The target was a PD-(D/E)XK endonuclease-like domain-containing protein from Halobacteria. Its site spanned helices, strands and loops, with a hydrophobic patch bordered by charged residues.

Target sequence: MSRTEYATAAHYEYDKQLARAAIEAYFSTGPGLDHVRGSILTEVELECERDGIFLHGYADNVVRTDDGLQIIDYKPSVRYELSTSDRAKEKLREHLAGEDYHPRIVKSAIQVATYIEGIQNTSVYEPGMEVVFTYYGLLANTDLEKSTAGVRPRVSGYGRDVEETYYSEEETIWGLIQRAHDGIRENNFEPIQWDAIRENACDRCDYRSMCTDALAEEVQF

Starting design, a 90-residue minibinder: MEEVLEILRSLEPEASPAARELIRYFRRIIRAAESDRGVRVLARLALIFLIAIELGEATEEDFEEAARRFRESPRGAFDWLRRQRRARAR

The predicted pose of the binder on its target:
């Protein structure tokens, strides 16, 4: 086997082992059984309205917990999503103030607001229930384990609860929602949806075509 | 349950060996699932894993598009994945 063929074969075995490790992490050491067995809603439409702004989105999974409800959004990683860090909160404030441009974490924060407020408008919610929002990164913590048998992936998944950040930054996040809503109304006469707000404000407006520098940071990959 | 199992089985002929093992693993878990909601959660996870290993250089937009399609129908999402795989293999 040539060096190229061997490298391809090794890469191929790595991907196979990565998939197995991620599944084992989710079900054996992670929350997989709780997520699957506790599920009470899947692909559920969540919507809310505040100050004349209508927000709409779909949650992957909602789980009944001992103290209330857990909304779960599954991703390969949570690298760009809202977090509990001081830096994440600072990015939201910078974006709102026009001091810097952080569209990806803002999109995430708007999603969190939509789902937390939206679940409270559903029949499964009762006043007094705790609402937890979790981003679950299925491949978020991937390391290489070296041994005498070679190098292989080790995965431990990562659940990130962000509802406390939402409540601590609620005013900032709703300011961001209002700003996005106002920008869409200037450029669009269609009814406003969460996804449409993000798409029109970032992807469909001419900022992408007119901005050749960092003024409108590109979100796509 | 039977629809999701059939959808996953239909992907095997064109899947890589790694994806075939993933598909077979998910089909075993899905057969053991106790509820239709559990099956749907497992199907959603299978979609995410299959995108990650079959589409090489998958983007956030790919995962979001798959989620939108899955919301409408699991079959639609897995059909989309098959088409994307074929297109990128060229």
């Amino acid at each position: 086997m040539s060096r190229t063929e061997y490298a391809t074969a090794a890469h191929y075995e790595y991907d196979k082992q990565l998939a197995r490790a991620a599944i084992e992490a989710y079900f054996s050491t992670g929350p997989g059984l709780d997520h699957v067995r506790g599920s009470i809603l899947t692909e559920v439409e969540l919507e809310c309205e505040r100050d004349g702004i209508f927000l709409h989105g779909y949650a992957d999974n909602v789980v009944r917990t001992d103290d209330g409800l857990q909304i779960i959004d599954y991703k390969p990683s949570v690298r760009y999503e809202l977090s509990t860090s001081d830096r994440a909160k600072e990015k939201l404030r910078e974006h709102l103030a026009g001091e810097d441009y952080h569209p990806r974490i803002v999109k995430s924060a708007i999603q969190v607001a939509t789902y937390i407020e939206g679940i409270q408008n559903t029949s499964v919610y009762e006043p007094g229930m705790e609402v937890v929002f979790t981003y679950y990164g299925l491949l978020a913590n991937t390391d290489l384990e070296k041994s005498t048998a070679g190098v292989r992936p080790r995965v431990s998944g990562y659940g990130r609860d962000v509802e406390e950040t939402y409540y601590s930054e609620e005013e900032t996040i709703w300011g961001l929602i209002q700003r996005a809503h106002d920008g869409i109304r200037e450029n669009n006469f269609e009814p406003i949806q969460w996804d449409a707000i993000r798409e029109n404000a970032c992807d469909r407006c001419d900022y992408r075509s007119m901005c050749t520098d960092a003024l409108a940071e590109e979100v796509q990959f | 349950m039977e629809e999701v199992l059939e959808i996953l089985r239909s992907l095997e002929p064109e899947a890589s060996p790694a994806a075939r093992e993933l598909i077979r693993y998910f089909r075993r878990i899905i057969r053991a699932a106790e509820s239709d909601r559990g099956v749907r959660v497992l199907a959603r996870l299978a979609l995410i894993f299959l995108i990650a290993i079959e589409l090489g250089e998958a983007t956030e937009e790919d995962f979001e598009e798959a989620a939108r399609r899955f919301r409408e129908s699991p079959r639609g999402a897995f059909d989309w994945l098959r088409r994307q795989r074929r297109a990128r293999a060229r």

All structures and outcomes here were computed, so stronger and weaker describe predictions, not measured affinities.

Initially, binder helix 2 lay along the target helix bearing A19, I23 and F27. Helix 3 reached target Y74, L138 and the strand from I40 to E43, while helix 4 met target Y58, P76 and K107. Each step edited the baseline, the best design so far.

## Step 1: L22R

L22R weakened predicted binding. In binder helix 2, L22 had rested against target A19 and I23, whereas the arginine variant could not be placed reliably. A long, charged side chain probably suited that nonpolar surface poorly.

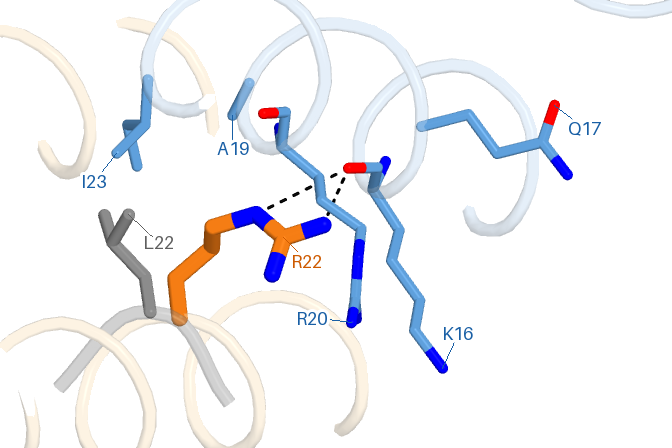
Binder L22R near target K16, A19, R20 and I23, with the old side chain gray, the new one orange and target residues blue. These views use one predicted model apiece and draw its polar contacts as dashes; the text counts only contacts that most of the models share.

## Step 2: E21D and E64W

Predicted binding was weaker with E21D and E64W. Binder E21, in helix 2, had formed salt bridges with target K16 and R20, and E64, in helix 4, with target K107. No dependable complex emerged. Shortening one acid and removing the other could each have disrupted charge pairing, but their effects were not separated.

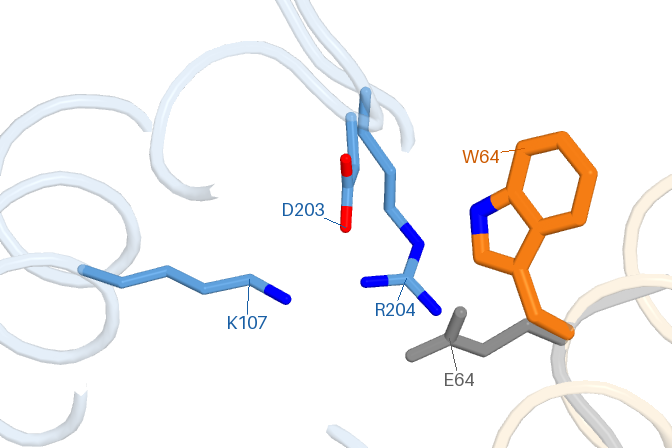
Binder E64W with target K107, D203 and R204.

## Step 3: F63W and F70K

Together, F63W and F70K gave weaker predicted binding. These helix 4 phenylalanines had touched target P76 and E43, respectively, and the variant's placement was uncertain. Tryptophan may have been too bulky, or lysine a poor substitute for ring packing despite the nearby acid.

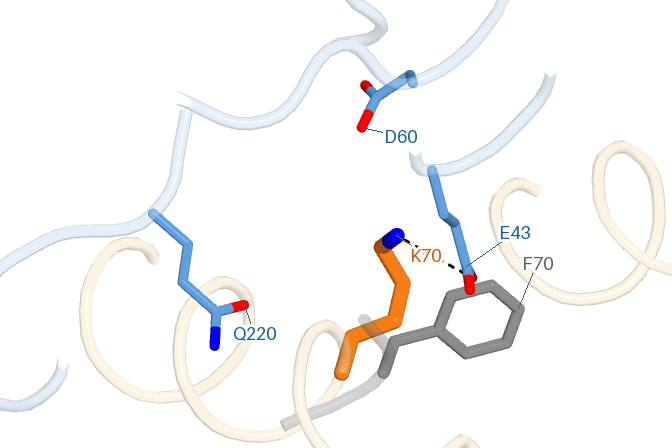
Binder F70K with target E43, D60 and Q220.

## Step 4: E60D

E60D made predicted binding much stronger and entered the baseline. Binder E60, in helix 4, had sat near the like charge of target E81, while the shorter aspartate only grazed target Y80. Reduced repulsion was a plausible contributor. Elsewhere, binder R37 gained a hydrogen bond to the backbone of target S39 and lost contact with L41 and T42.

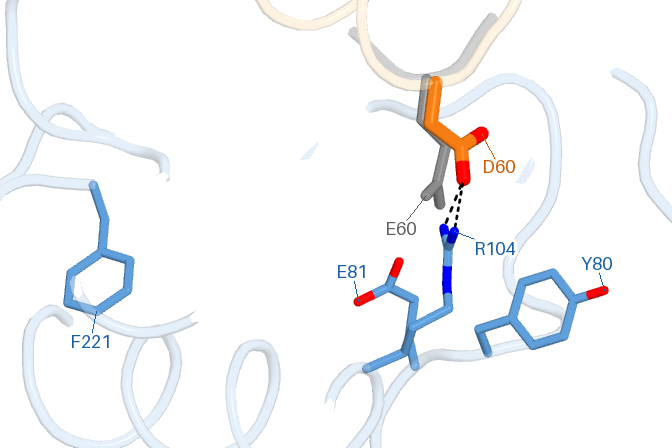
Binder E60D with target Y80, E81, R104 and F221.

## Step 5: R40K and D60E

With R40K and D60E, predicted binding was much weaker. In helix 3, binder R40 had contacted target T42 and E43, but lysine kept only E43. Binder E60 again approached target E81, and binder V41 picked up target N61. Undoing step 4 could have explained the loss by itself, leaving the lysine's role unclear.

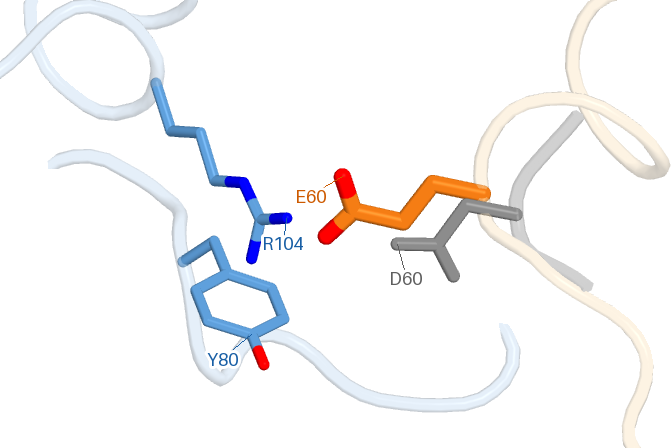
Binder D60E with target Y80 and R104.

## Step 6: I48W

I48W greatly weakened predicted binding. Binder I48, in helix 3, had nestled against target Y74 and L138, and tryptophan retained only L138. The binder shifted: its F49 gained target I23 but lost L139, while its A18 and R40 lost target D15 and E43, respectively. The large ring apparently did not fit the space isoleucine had occupied.

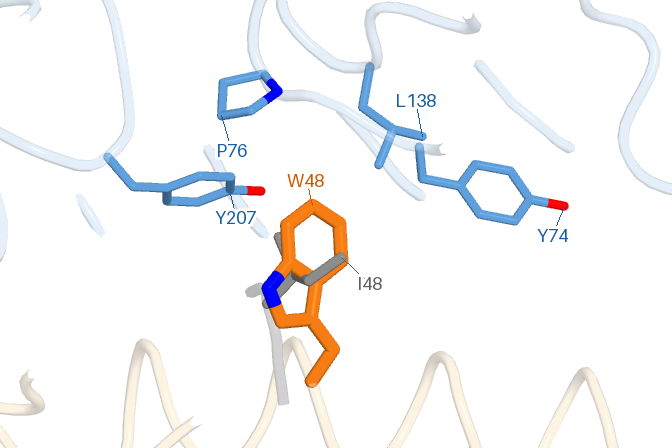
Binder I48W with target Y74, P76, L138 and Y207.

## Step 7: L45D and D60E

Much weaker predicted binding followed L45D and D60E. Binder L45, in helix 3, had sat among target Y26, Y74 and L138, and the variant had no trustworthy placement. Burying an acid there was probably costly, although the simultaneous reversal of step 4 prevented assigning the loss to L45D alone.

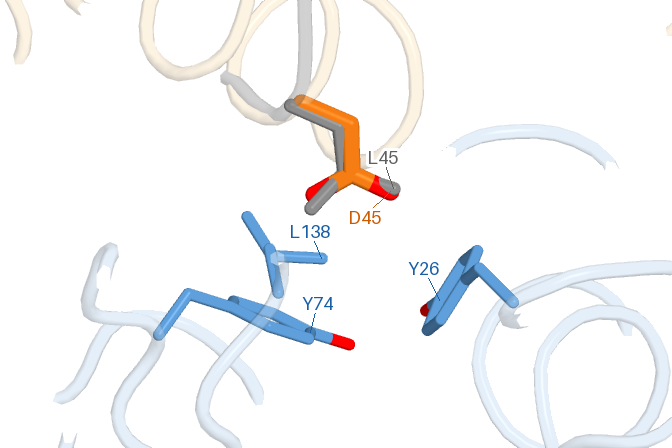
Binder L45D, overlaid on the earlier design's pose, with target Y26, Y74 and L138.

## Step 8: F49Y and D60L

F49Y with D60L left predicted binding much weaker. Binder F49, in helix 3, had engaged target A22, L138 and L139, while binder D60 had brushed target Y80. The new complex was too uncertain to interpret. A hydroxyl may have been unwelcome among those nonpolar residues, or leucine unsuited to the polar edge.

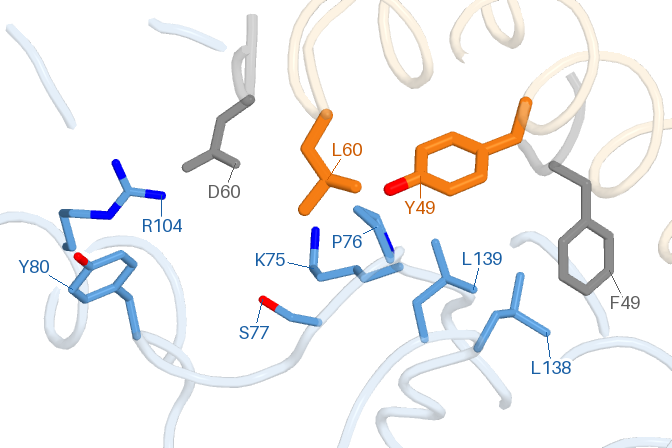
Binder F49Y and D60L, overlaid on the earlier design's pose, with target P76, Y80, R104, L138 and L139.

## Step 9: I29L and D60E

Predicted binding was stronger with I29L and D60E, and both were carried forward. In helix 2, binder L29 contacted target F27 as isoleucine had, while binder E60 returned to the vicinity of target E81. This variant differed from the start only by I29L, so leucine accounted for its advantage and the nearby like charge was tolerable. Leucine perhaps fitted the ring better, though the contact partners did not show why.

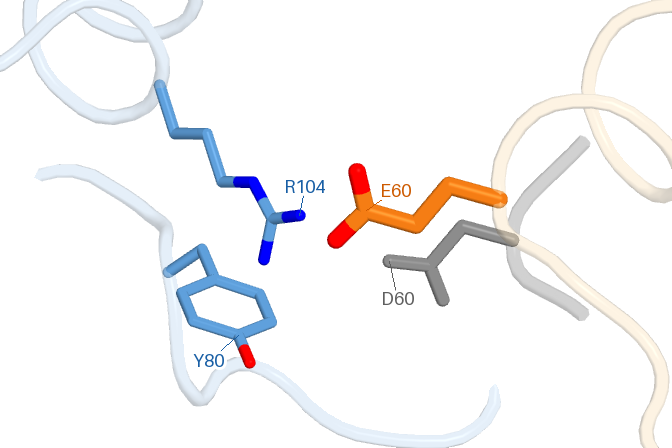
Binder D60E with target Y80 and R104.

## Step 10: L22R and R37E

Combining L22R and R37E produced much weaker predicted binding. Binder L22 had touched target I23, and R37, in helix 3, had lain against target S39 and I40. No reliable arrangement was found for the variant. Step 1 made L22R a likely cause, but this pair did not isolate R37E.

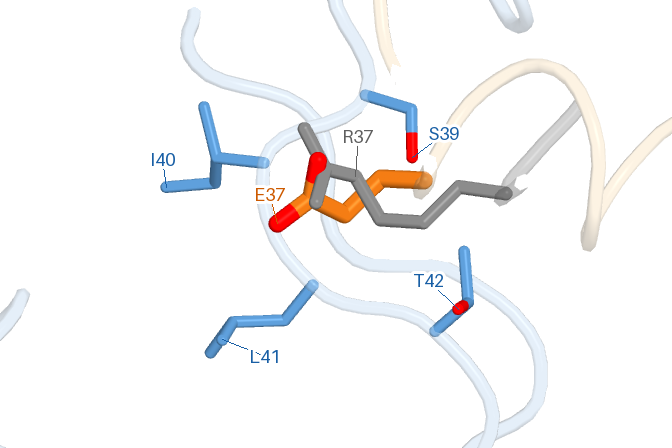
Binder R37E with target S39, I40, L41 and T42.

## Step 11: R40K and E61D

R40K and E61D weakened predicted binding sharply. Binder K40 kept arginine's contacts with target T42 and E43, while shortening binder E61 removed only a glancing contact with target R204. These small differences did not explain so large a loss.

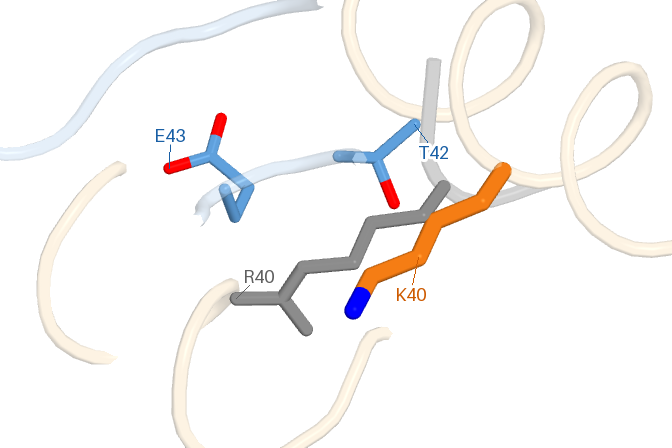
Binder R40K with target T42 and E43.

## Step 12: I48N and R71E

After I48N and R71E, predicted binding was far weaker. Binder I48 had met target Y74 and L138, and R71, in helix 4, had met target E43 and Y58. The variant's position was unresolved. Asparagine brought polarity to a hydrophobic contact and glutamate risked repelling target E43, so either could have contributed.

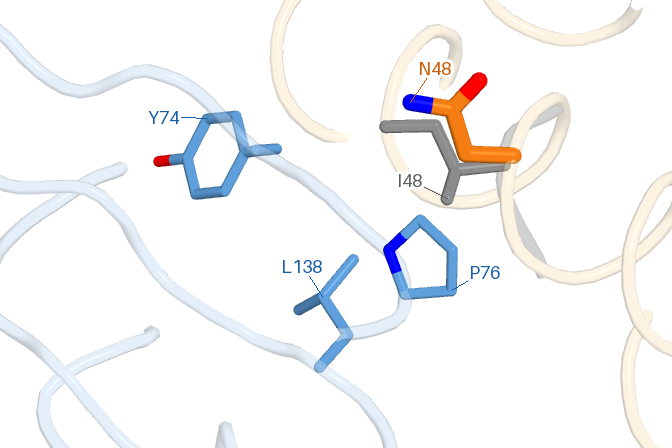
Binder I48N, overlaid on the earlier design's pose, with target Y74, P76 and L138.

## Step 13: L29S and E64Y

The L29S and E64Y variant had much weaker predicted binding. Binder S29 lost leucine's contact with target F27, and Y64 merely skimmed target K107 where glutamate had formed a salt bridge. Binder A18 gained target K16, but this apparently could not offset the lost packing and charge pairing.

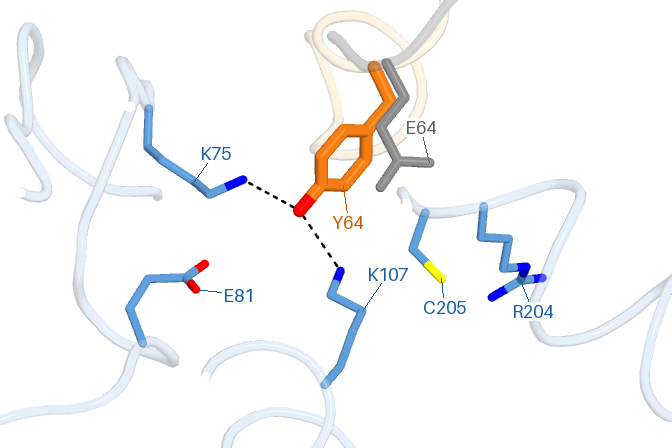
Binder E64Y with target K75, E81, K107 and R204.

## Step 14: F26R

Predicted binding became much weaker with F26R. Binder F26, in helix 2, had leaned on target F27, whereas arginine found no lasting partner. The binder moved, bringing its V41 against target N61 and Y74 and its F49 against target A19, while its A18 left target D15 and its E60 left target E81. Losing the aromatic contact probably unsettled the fit.

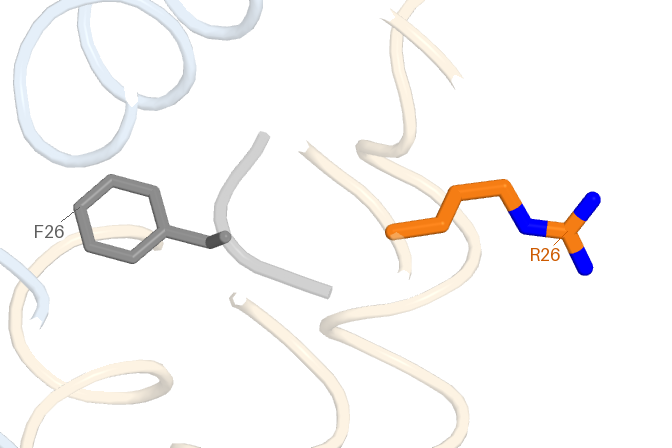
Binder F26R, with the old binder overlaid on the new pose and no target residue close enough to draw.

## Step 15: R37E and G56P

R37E and G56P strengthened predicted binding, and both joined the baseline. Binder E37 kept target S39 and I40 and added T42, while binder A18 gained target K16 and binder V41 gained target N61. Neither glycine nor proline at binder loop position 56 made steady target contact. Glutamate may have fitted the strand better, or proline may have stiffened the loop, but neither edit was tested alone.

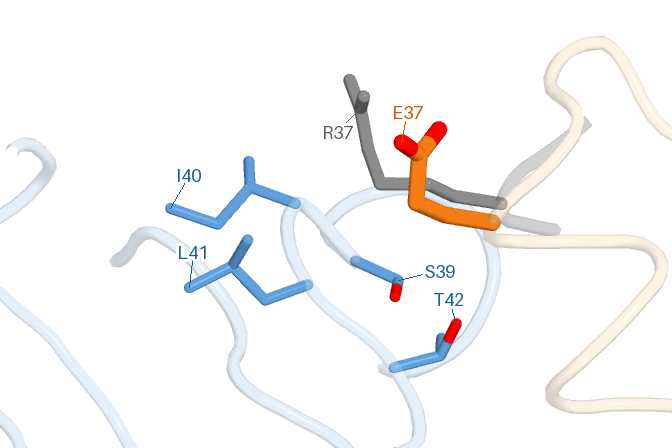
Binder R37E with target S39, I40, L41 and T42.

## Final design and target preferences

The step 15 variant ranked best overall. It carried I29L, R37E and G56P, with a confidently modelled interface and much stronger predicted binding than the start.

Final sequence: MEEVLEILRSLEPEASPAARELIRYFRRLIRAAESDEGVRVLARLALIFLIAIELPEATEEDFEEAARRFRESPRGAFDWLRRQRRARAR

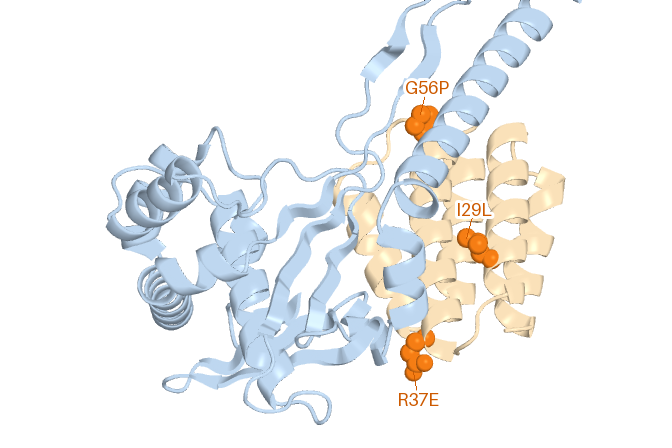
The whole final complex, with the target pale blue, the binder pale orange and side chains differing from the start as orange spheres.

The predictions favored a closely fitted hydrophobic center. In binder helix 2, that meant L22 against target A19 and I23, with aromatic F26 and leucine at 29 against target F27. In helix 3, aliphatic L45 and I48 and aromatic F49 covered the patch around target Y74 and L138. Single edits argued against arginine at binder 22 or 26 and tryptophan at 48. Evidence against more polar residues at 29, 45, 48 and 49 came only from paired edits.

Around that center, the favored designs kept binder R40, R44 and R71 near target E43, binder E64 paired with target K107, and binder F63 and F70 against target P76 and E43. Binder R44 was never varied, and the others changed only in pairs. Aspartate was preferred at binder 60 in the starting background, though glutamate was tolerated, and E37 with P56 was favored as a combination. Overall, the predictions favored keeping charge and excess bulk out of the hydrophobic patch while preserving complementary charges along its rim.